User: A tryptophan sits between charged residues on a helix of my target, a PAS domain-containing protein from Alteromonadales. What does an antibody Fv need to bind there?

Target: MTASIPTKFFDMLPLPILVIESSEETLNHSTVYINPSFINIIGWSLDEIPDKEHWWKTAYPDPQYQKVVERLWEVSVESKDSNNDNFVLLTVNIMTKHHGVKRFKVYTELESALSNGYYVVAFEEVGDSNYLI

Starting Fv: VH: QVQLQQSGPRLVRPSQTLSLTCAISGDKITKVYRAWSWIRQSPSRGLEWLGRTSYYGKWKNEYAVSVKSRITVNPDTSRNQFTLQLNSVTPEDTALYYCARDKAFTRGPVFAYWGQGTLVTVSS VL: QSALTQPASVSGSPGQSITISCTGTSSDVGNYDYFTWYQQHPDKAPKVLLYYADMRESGVSSRFSGSKSGNTASLTISGLQAEDQADYHCSSAVSKKSDVFGGGTKLTVL

In silico complex, binder last:
């Protein structure tokens, strides 16, 4: 039984949230929900990022940087264990709709917890003081 | 480093069950974002993916349509291994059999780790 | 037959460049952008060279490169060497649960 998405909870959060529906039939998972903080900070609408392929091309428009992000994912997930880990954390540069490239910590829920049929991605912007260092 | 070590009989009679085992070292079969597959190779069909098992909070098995009625892939977490069982074999099942693991978190299977191969002959 | 078509053989001389094609032929090949190239020497298991059509596996020589146009992936080997003589396989992920391999290409170094 697929649990409902807790949209009221996500809407109150100051962090951008993506919710992605997993599928056994395709690796190109669909984006099914974004919260107001995502729209305000990152800017892309569901129509612009309807699935993983659109999201990746939009977030990482430079193909060479996209390869860097792919390798960071490969390294990070190689050691993950469903018994000990709940998410993958990467720090990456993301193209925003209105404010150019910004740097985020990206928390992605491990797909091993997909008894709900979806997984959550949360974004935490790296502050300007980290940029100046 | 991830290593896959195969074992099992190399000669099987028609109508019997072909059984092979793949032992895993340098990894755990219960880790996420990877799948454990059986692939065979013959001159007439080339490389042919047969099936896989993967852990996503529960075990999921996927099998190629061509063998779906005869195949079982079973994980064994206590021994950190997985097995192939192919029932009712015919001489057309004669092939070099490999176990394989894909790369973690790729948008499609990329078979990066392979066992040493087991040539299985089906003959009376 | 395979839904991915490769030439049965190609040949080249040391130092030359050669290209091997792999073409998806049907709707049964689900994700054409996800081409993988493998090299296989006699009596050895296949080894990944490239994935996502052009992304080189760690430790693979820069002499191996890939590209994709539509449903066709290309593997290019530059500066051909004797040890490049091997079988080359392409594969593509499908949206269904099956993985698809091409028929393979035997490369002969003259």

Advisor: That is Trp73, which VH Phe105 initially rests against. All structures and binding effects here are predictions, not measurements. Numbering is sequential along each chain, and residues without VH or VL belong to the target. Each variant is compared with the reference, the best design so far.

User: What about VH lysine 31 to arginine with VH tyrosine 33 to leucine?

Advisor: The lysine grazes Glu78 and Lys80; the tyrosine lies against Val77, Leu110 and Glu111. Predicted affinity is higher, making this the reference. The binder shifts: VH Arg31 pairs with Asp85, VH Leu33 meets Trp73 and Tyr119, and VH Val32 gains a backbone hydrogen bond with Leu110. Either mutation may help seat the loop.

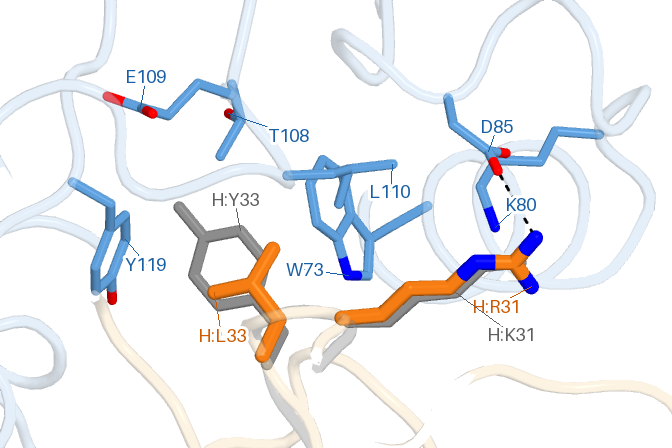
VH lysine 31 to arginine and tyrosine 33 to leucine, overlaid near Asp85, Trp73 and Tyr119 (old gray, new orange, target blue). These views use one predicted model apiece and draw its polar contacts as dashes; some don't hold up in repeat predictions, and the text doesn't count them.

User: VH glycine 57 to threonine, lysine 60 to histidine and tyrosine 113 to asparagine?

Advisor: The originals contact Ser112, Glu24 and Glu78, respectively. Predicted affinity is much lower. No reliable pose emerges, leaving the cause unclear.

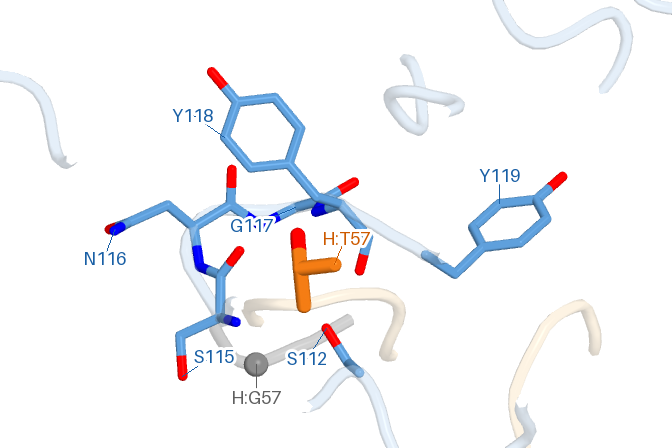
VH glycine 57 to threonine, overlaid on the reference near Ser112.

User: VH lysine 28 to serine, VH phenylalanine 105 to isoleucine and VL aspartate 33 to asparagine?

Advisor: The lysine brushes Asp85, the phenylalanine contacts Lys52, Trp56 and Trp73, and the aspartate has no lasting partner. Predicted affinity is essentially unchanged, so the reference stays. VH Ile105 meets Glu74 in a shifted pose, where new Val77 contacts may offset losing the Asp85 salt bridge.

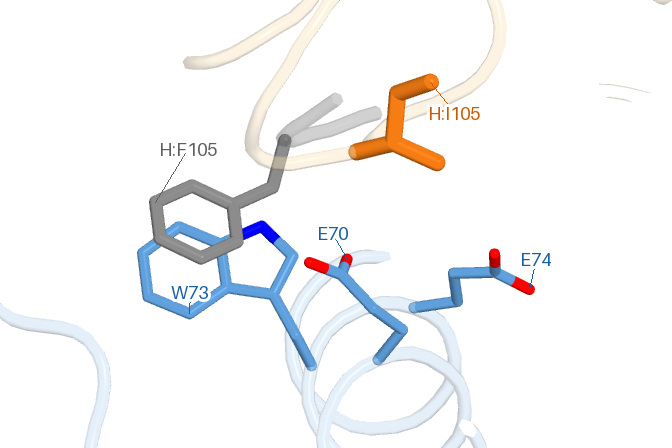
VH phenylalanine 105 to isoleucine, overlaid near Trp73 and Glu74.

User: VL aspartate 54 to asparagine and methionine 55 to asparagine?

Advisor: The aspartate pairs with Lys67; the methionine lies along Lys67, Glu70 and Arg71. This is predicted to destabilize the complex greatly. The pose is uncertain, but losing both a charge pair and nonpolar packing could explain it.

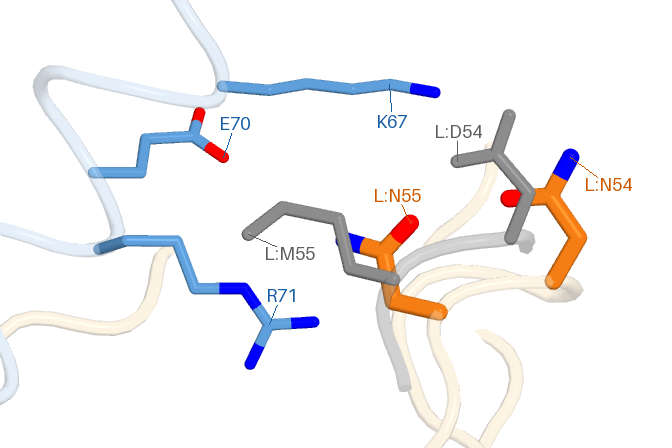
VL aspartate 54 and methionine 55 to asparagine, near Lys67, Glu70 and Arg71.

User: VH lysine 58 to arginine, phenylalanine 105 to leucine and threonine 106 to asparagine?

Advisor: The lysine touches Asn116, the phenylalanine meets Lys52, Trp56 and Trp73, and the threonine skims Leu27 and Lys52. The trio is predicted to stabilize the complex and carries forward. VH Arg58 still touches Asn116 and VH Leu105 sits loosely, while VH Asn106 hydrogen-bonds to Trp56 and, through its backbone, Lys52. Those bonds may outweigh the lost aromatic packing.

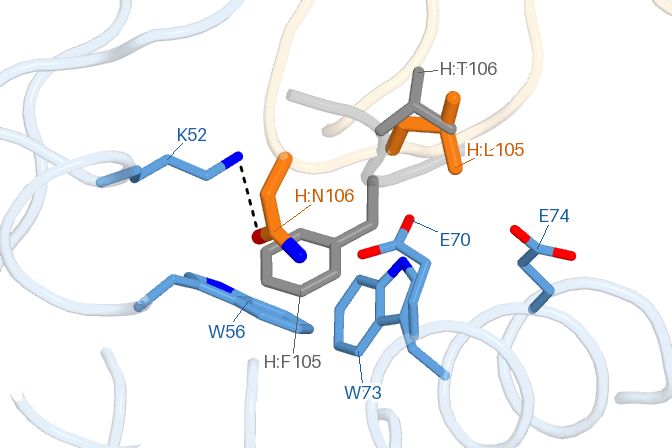
VH phenylalanine 105 to leucine and threonine 106 to asparagine, near Lys52, Trp56 and Trp73.

User: VH lysine 103 to valine with VL methionine 55 to phenylalanine?

Advisor: The lysine forms a salt bridge with Glu74; the methionine spans Lys67, Glu70 and Arg71. Predicted affinity is far lower, with no dependable pose. Valine cannot balance Glu74's charge, which may contribute.

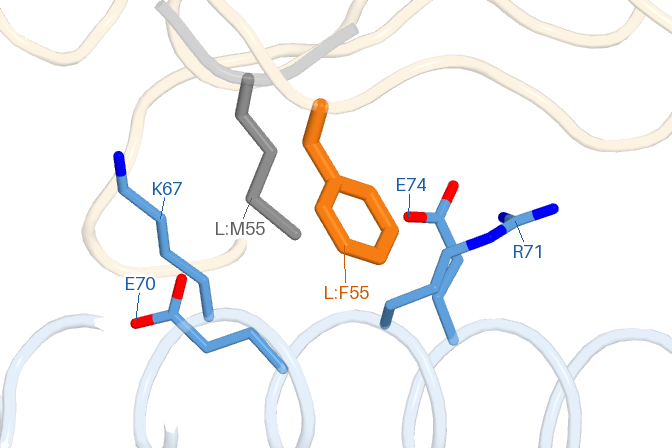
VL methionine 55 to phenylalanine, near Lys67, Glu70 and Arg71.

User: VH asparagine 106 to proline, again with VL methionine 55 to phenylalanine?

Advisor: The asparagine bonds to Lys52 and Trp56; the methionine lies as before. Predicted affinity is lower. VL Phe55 keeps the methionine's partners, while VH Pro106 rests on Trp56 and Trp73 without those hydrogen bonds, plausibly the cost, since proline has no donor.

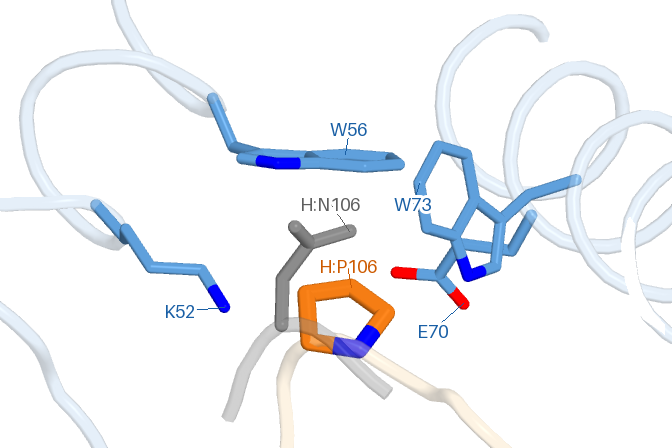
VH asparagine 106 to proline, near Lys52, Trp56 and Trp73.

User: VH valine 32 to methionine with VL lysine 96 to asparagine?

Advisor: The valine contacts Leu110, Glu111 and Ser112; the lysine grazes Glu25 and Thr26. Predicted affinity is higher, and both mutations join the reference. VH Met32 keeps the Leu110 backbone bond and also reaches Glu109 and Tyr119, while VH Lys28 pairs with Glu111. VL Asn96 stays peripheral, so methionine's longer reach seems the likelier cause.

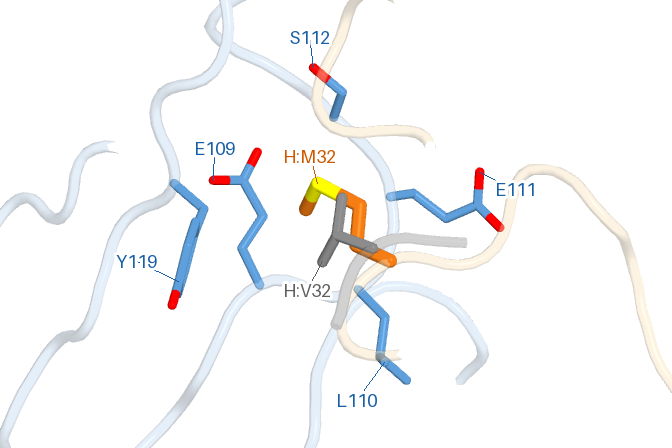
VH valine 32 to methionine, near Glu109, Leu110 and Tyr119.

User: VH asparagine 106 to proline, VL methionine 55 to phenylalanine and VL asparagine 96 to glycine?

Advisor: VH Asn106 now contacts Lys52, Trp56 and Trp73; the VL residues sit as before. This is predicted to destabilize the complex sharply. Proline loses Lys52, phenylalanine loses Glu70, and glycine makes no lasting contact. Weaker helix packing may matter; because the reference has changed too, the larger drop cannot be pinned on glycine.

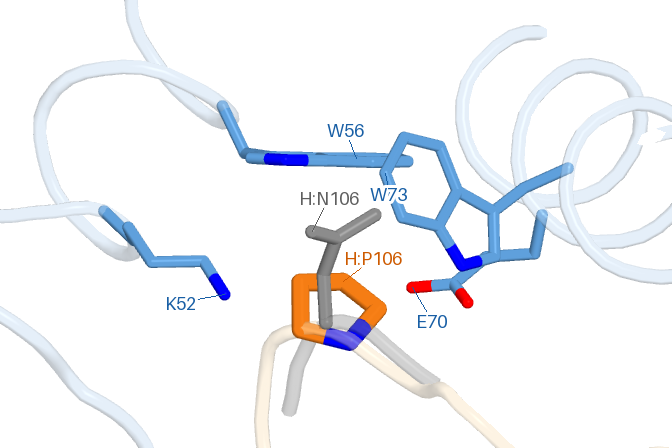
VH asparagine 106 to proline, near Lys52, Trp56 and Glu70.

User: VH tyrosine 56 to serine with VL asparagine 96 to glycine?

Advisor: The tyrosine nestles against Ser22, His29, Gly117 and Tyr119; the asparagine skims Glu25 and Thr26. Predicted affinity is much lower. Neither replacement holds a contact, the binder moves, and the Leu110 backbone bond disappears. Serine is probably too small to replace the ring.

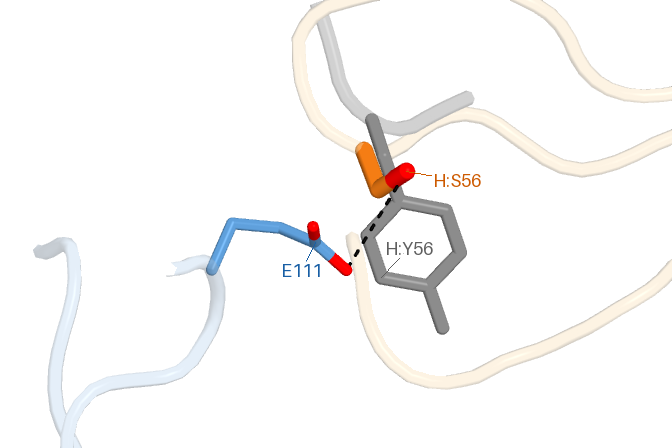
VH tyrosine 56 to serine, overlaid with Glu111 shown.

User: VH aspartate 102 to valine, VH lysine 103 to asparagine and VL tyrosine 51 to asparagine?

Advisor: The aspartate brushes Leu27, the lysine pairs with Glu74, and the tyrosine hydrogen-bonds to Arg71 and Glu74. The set is predicted to destabilize the complex severely. VL Asn51 still bonds to Glu74, but VH Asn103 scarcely reaches it and VH Val102 has no partner. The lost salt bridge is a likely contributor.

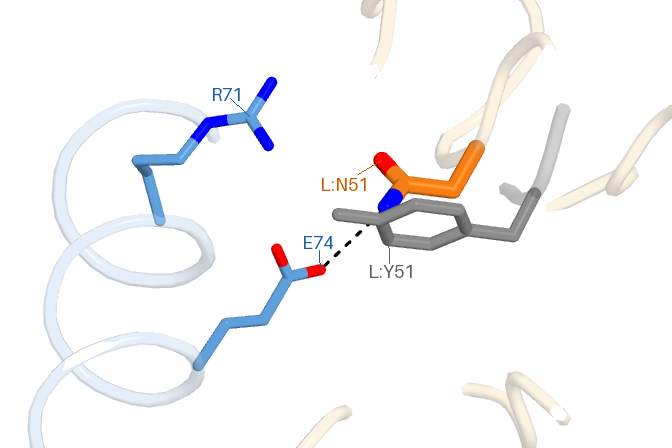
VL tyrosine 51 to asparagine, near Arg71 and Glu74.

User: VH glycine 26 to glutamine and arginine 31 to histidine?

Advisor: The glycine has no regular partner; the arginine pairs with Asp85. Predicted affinity is far lower. VH Gln26 stays free, VH His31 meets Lys80, and the shifted binder loses its Leu110 backbone bond. Shorter, mostly neutral histidine may anchor the loop poorly.

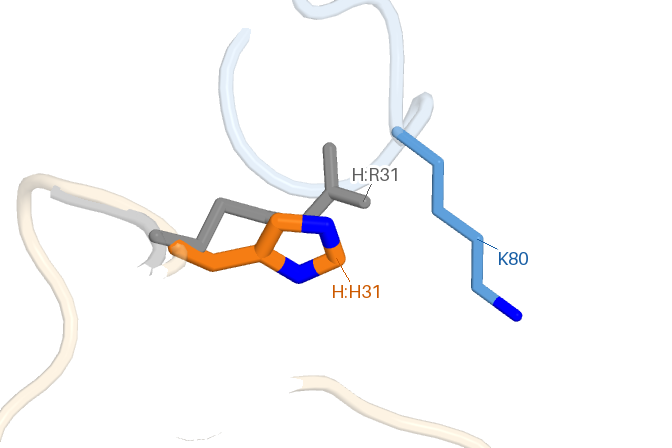
VH arginine 31 to histidine, overlaid near Lys80.

User: VH tyrosine 56 to serine with VL tyrosine 51 to asparagine?

Advisor: The first contacts Ser22, His29, Gly117 and Tyr119, the second Arg71 and Glu74. This is predicted to destabilize the complex greatly. No trustworthy pose results; removing both rings may loosen separate patches.

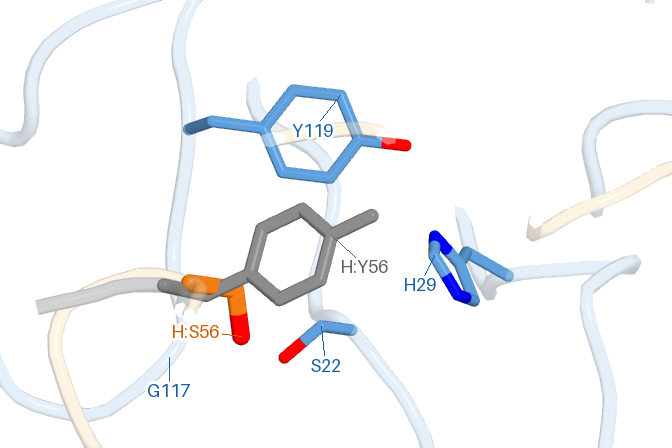
VH tyrosine 56 to serine, overlaid on the reference near Ser22, His29 and Tyr119.

User: VH alanine 104 to phenylalanine with VL methionine 55 to tyrosine?

Advisor: The alanine touches Val77 and bonds through its backbone to Trp73; the methionine spans Lys67, Glu70 and Arg71. Predicted affinity is much lower. VH Phe104 only grazes Trp73, and VL Tyr55 loses Arg71. The rings may be too bulky to lie along this helix.

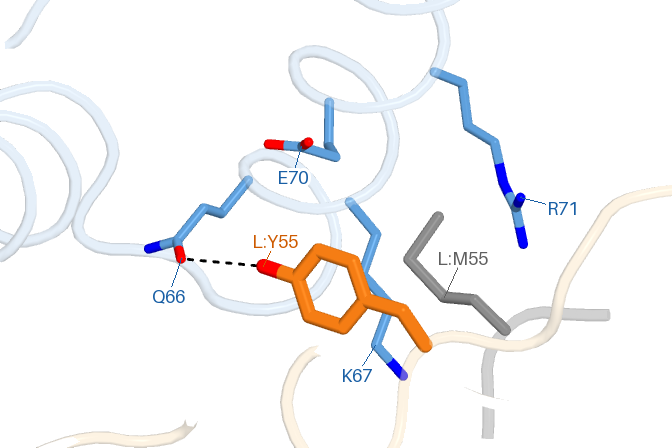
VL methionine 55 to tyrosine, near Lys67, Glu70 and Arg71.

User: VH glycine 57 to alanine and arginine 101 to asparagine?

Advisor: The glycine's backbone bonds to Ser112; the arginine pairs with Glu78. Predicted affinity is far lower, and the pose is unresolved. Lost backbone freedom or lost charge could be responsible.

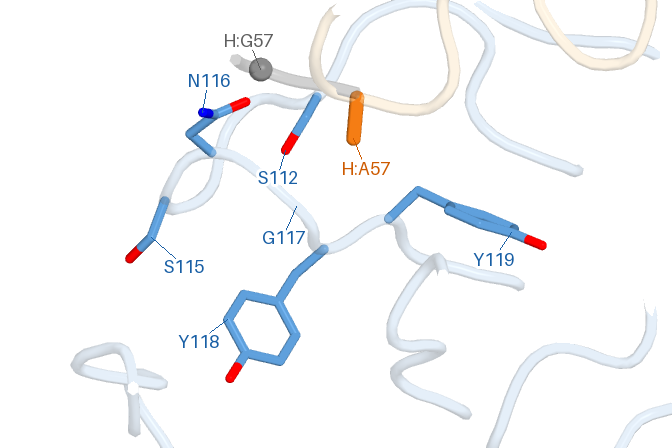
VH glycine 57 to alanine, near Ser112 and Gly117.

User: VH glycine 26 to aspartate and lysine 60 to asparagine?

Advisor: The glycine lacks a partner; the lysine leans on Glu24. The pair is predicted to stabilize the complex and is kept. VH Asp26 brushes Lys80, VH Asn60 retains Glu24 and hydrogen-bonds to Ser22, and VH Arg31 pairs with Glu111. These new polar contacts may explain the gain.

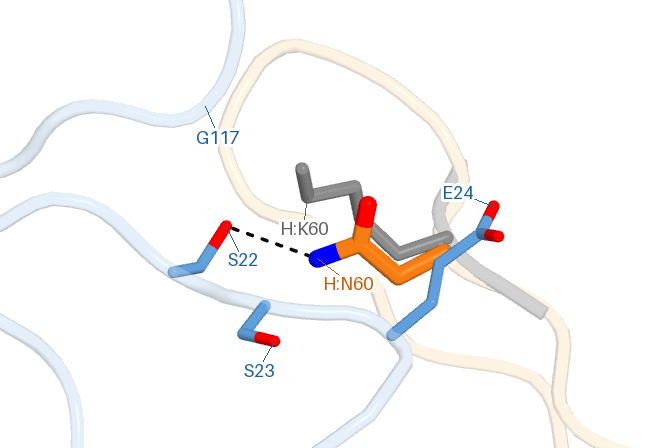
VH lysine 60 to asparagine, near Ser22 and Glu24.

User: Which design is best overall, and what does this target want?

Advisor: That latest variant, with a confidently modelled interface and predicted affinity far higher than at the start.

Final Fv: VH: QVQLQQSGPRLVRPSQTLSLTCAISDDKITRMLRAWSWIRQSPSRGLEWLGRTSYYGRWNNEYAVSVKSRITVNPDTSRNQFTLQLNSVTPEDTALYYCARDKALNRGPVFAYWGQGTLVTVSS VL: QSALTQPASVSGSPGQSITISCTGTSSDVGNYDYFTWYQQHPDKAPKVLLYYADMRESGVSSRFSGSKSGNTASLTISGLQAEDQADYHCSSAVSNKSDVFGGGTKLTVL

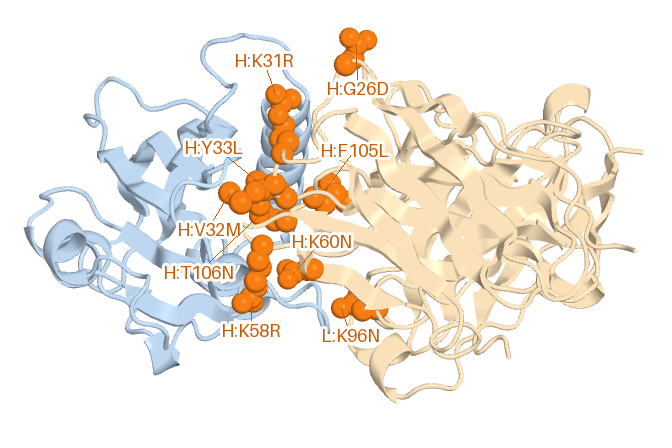
The final complex, with the target pale blue, the binder pale orange and mutated side chains as orange spheres.

Every variant combines mutations, so individual roles remain inferences. The predictions favor aliphatic side chains at VH Met32 and VH Leu33 against Leu110 and Tyr119, with an aromatic VH Tyr56 beside His29. They favor hydrogen-bonding residues at VH Asn60, near Ser22, and VH Asn106, among Lys52, Trp56 and Trp73.

They also favor complementary charges: VH Lys28 and VH Arg31 with Glu111, VH Arg101 with Glu78, VH Lys103 with Glu74, and VL Asp54 with Lys67. Along the Trp73 helix, they favor small VH Ala104, flexible VL Met55 and VL Tyr51 bonding to Glu74. They argue against combinations that neutralize those helix salt bridges, shrink either tyrosine, replace VH Arg31 or VH Gly57, put proline at VH 106, or add rings at VH 104 and VL 55.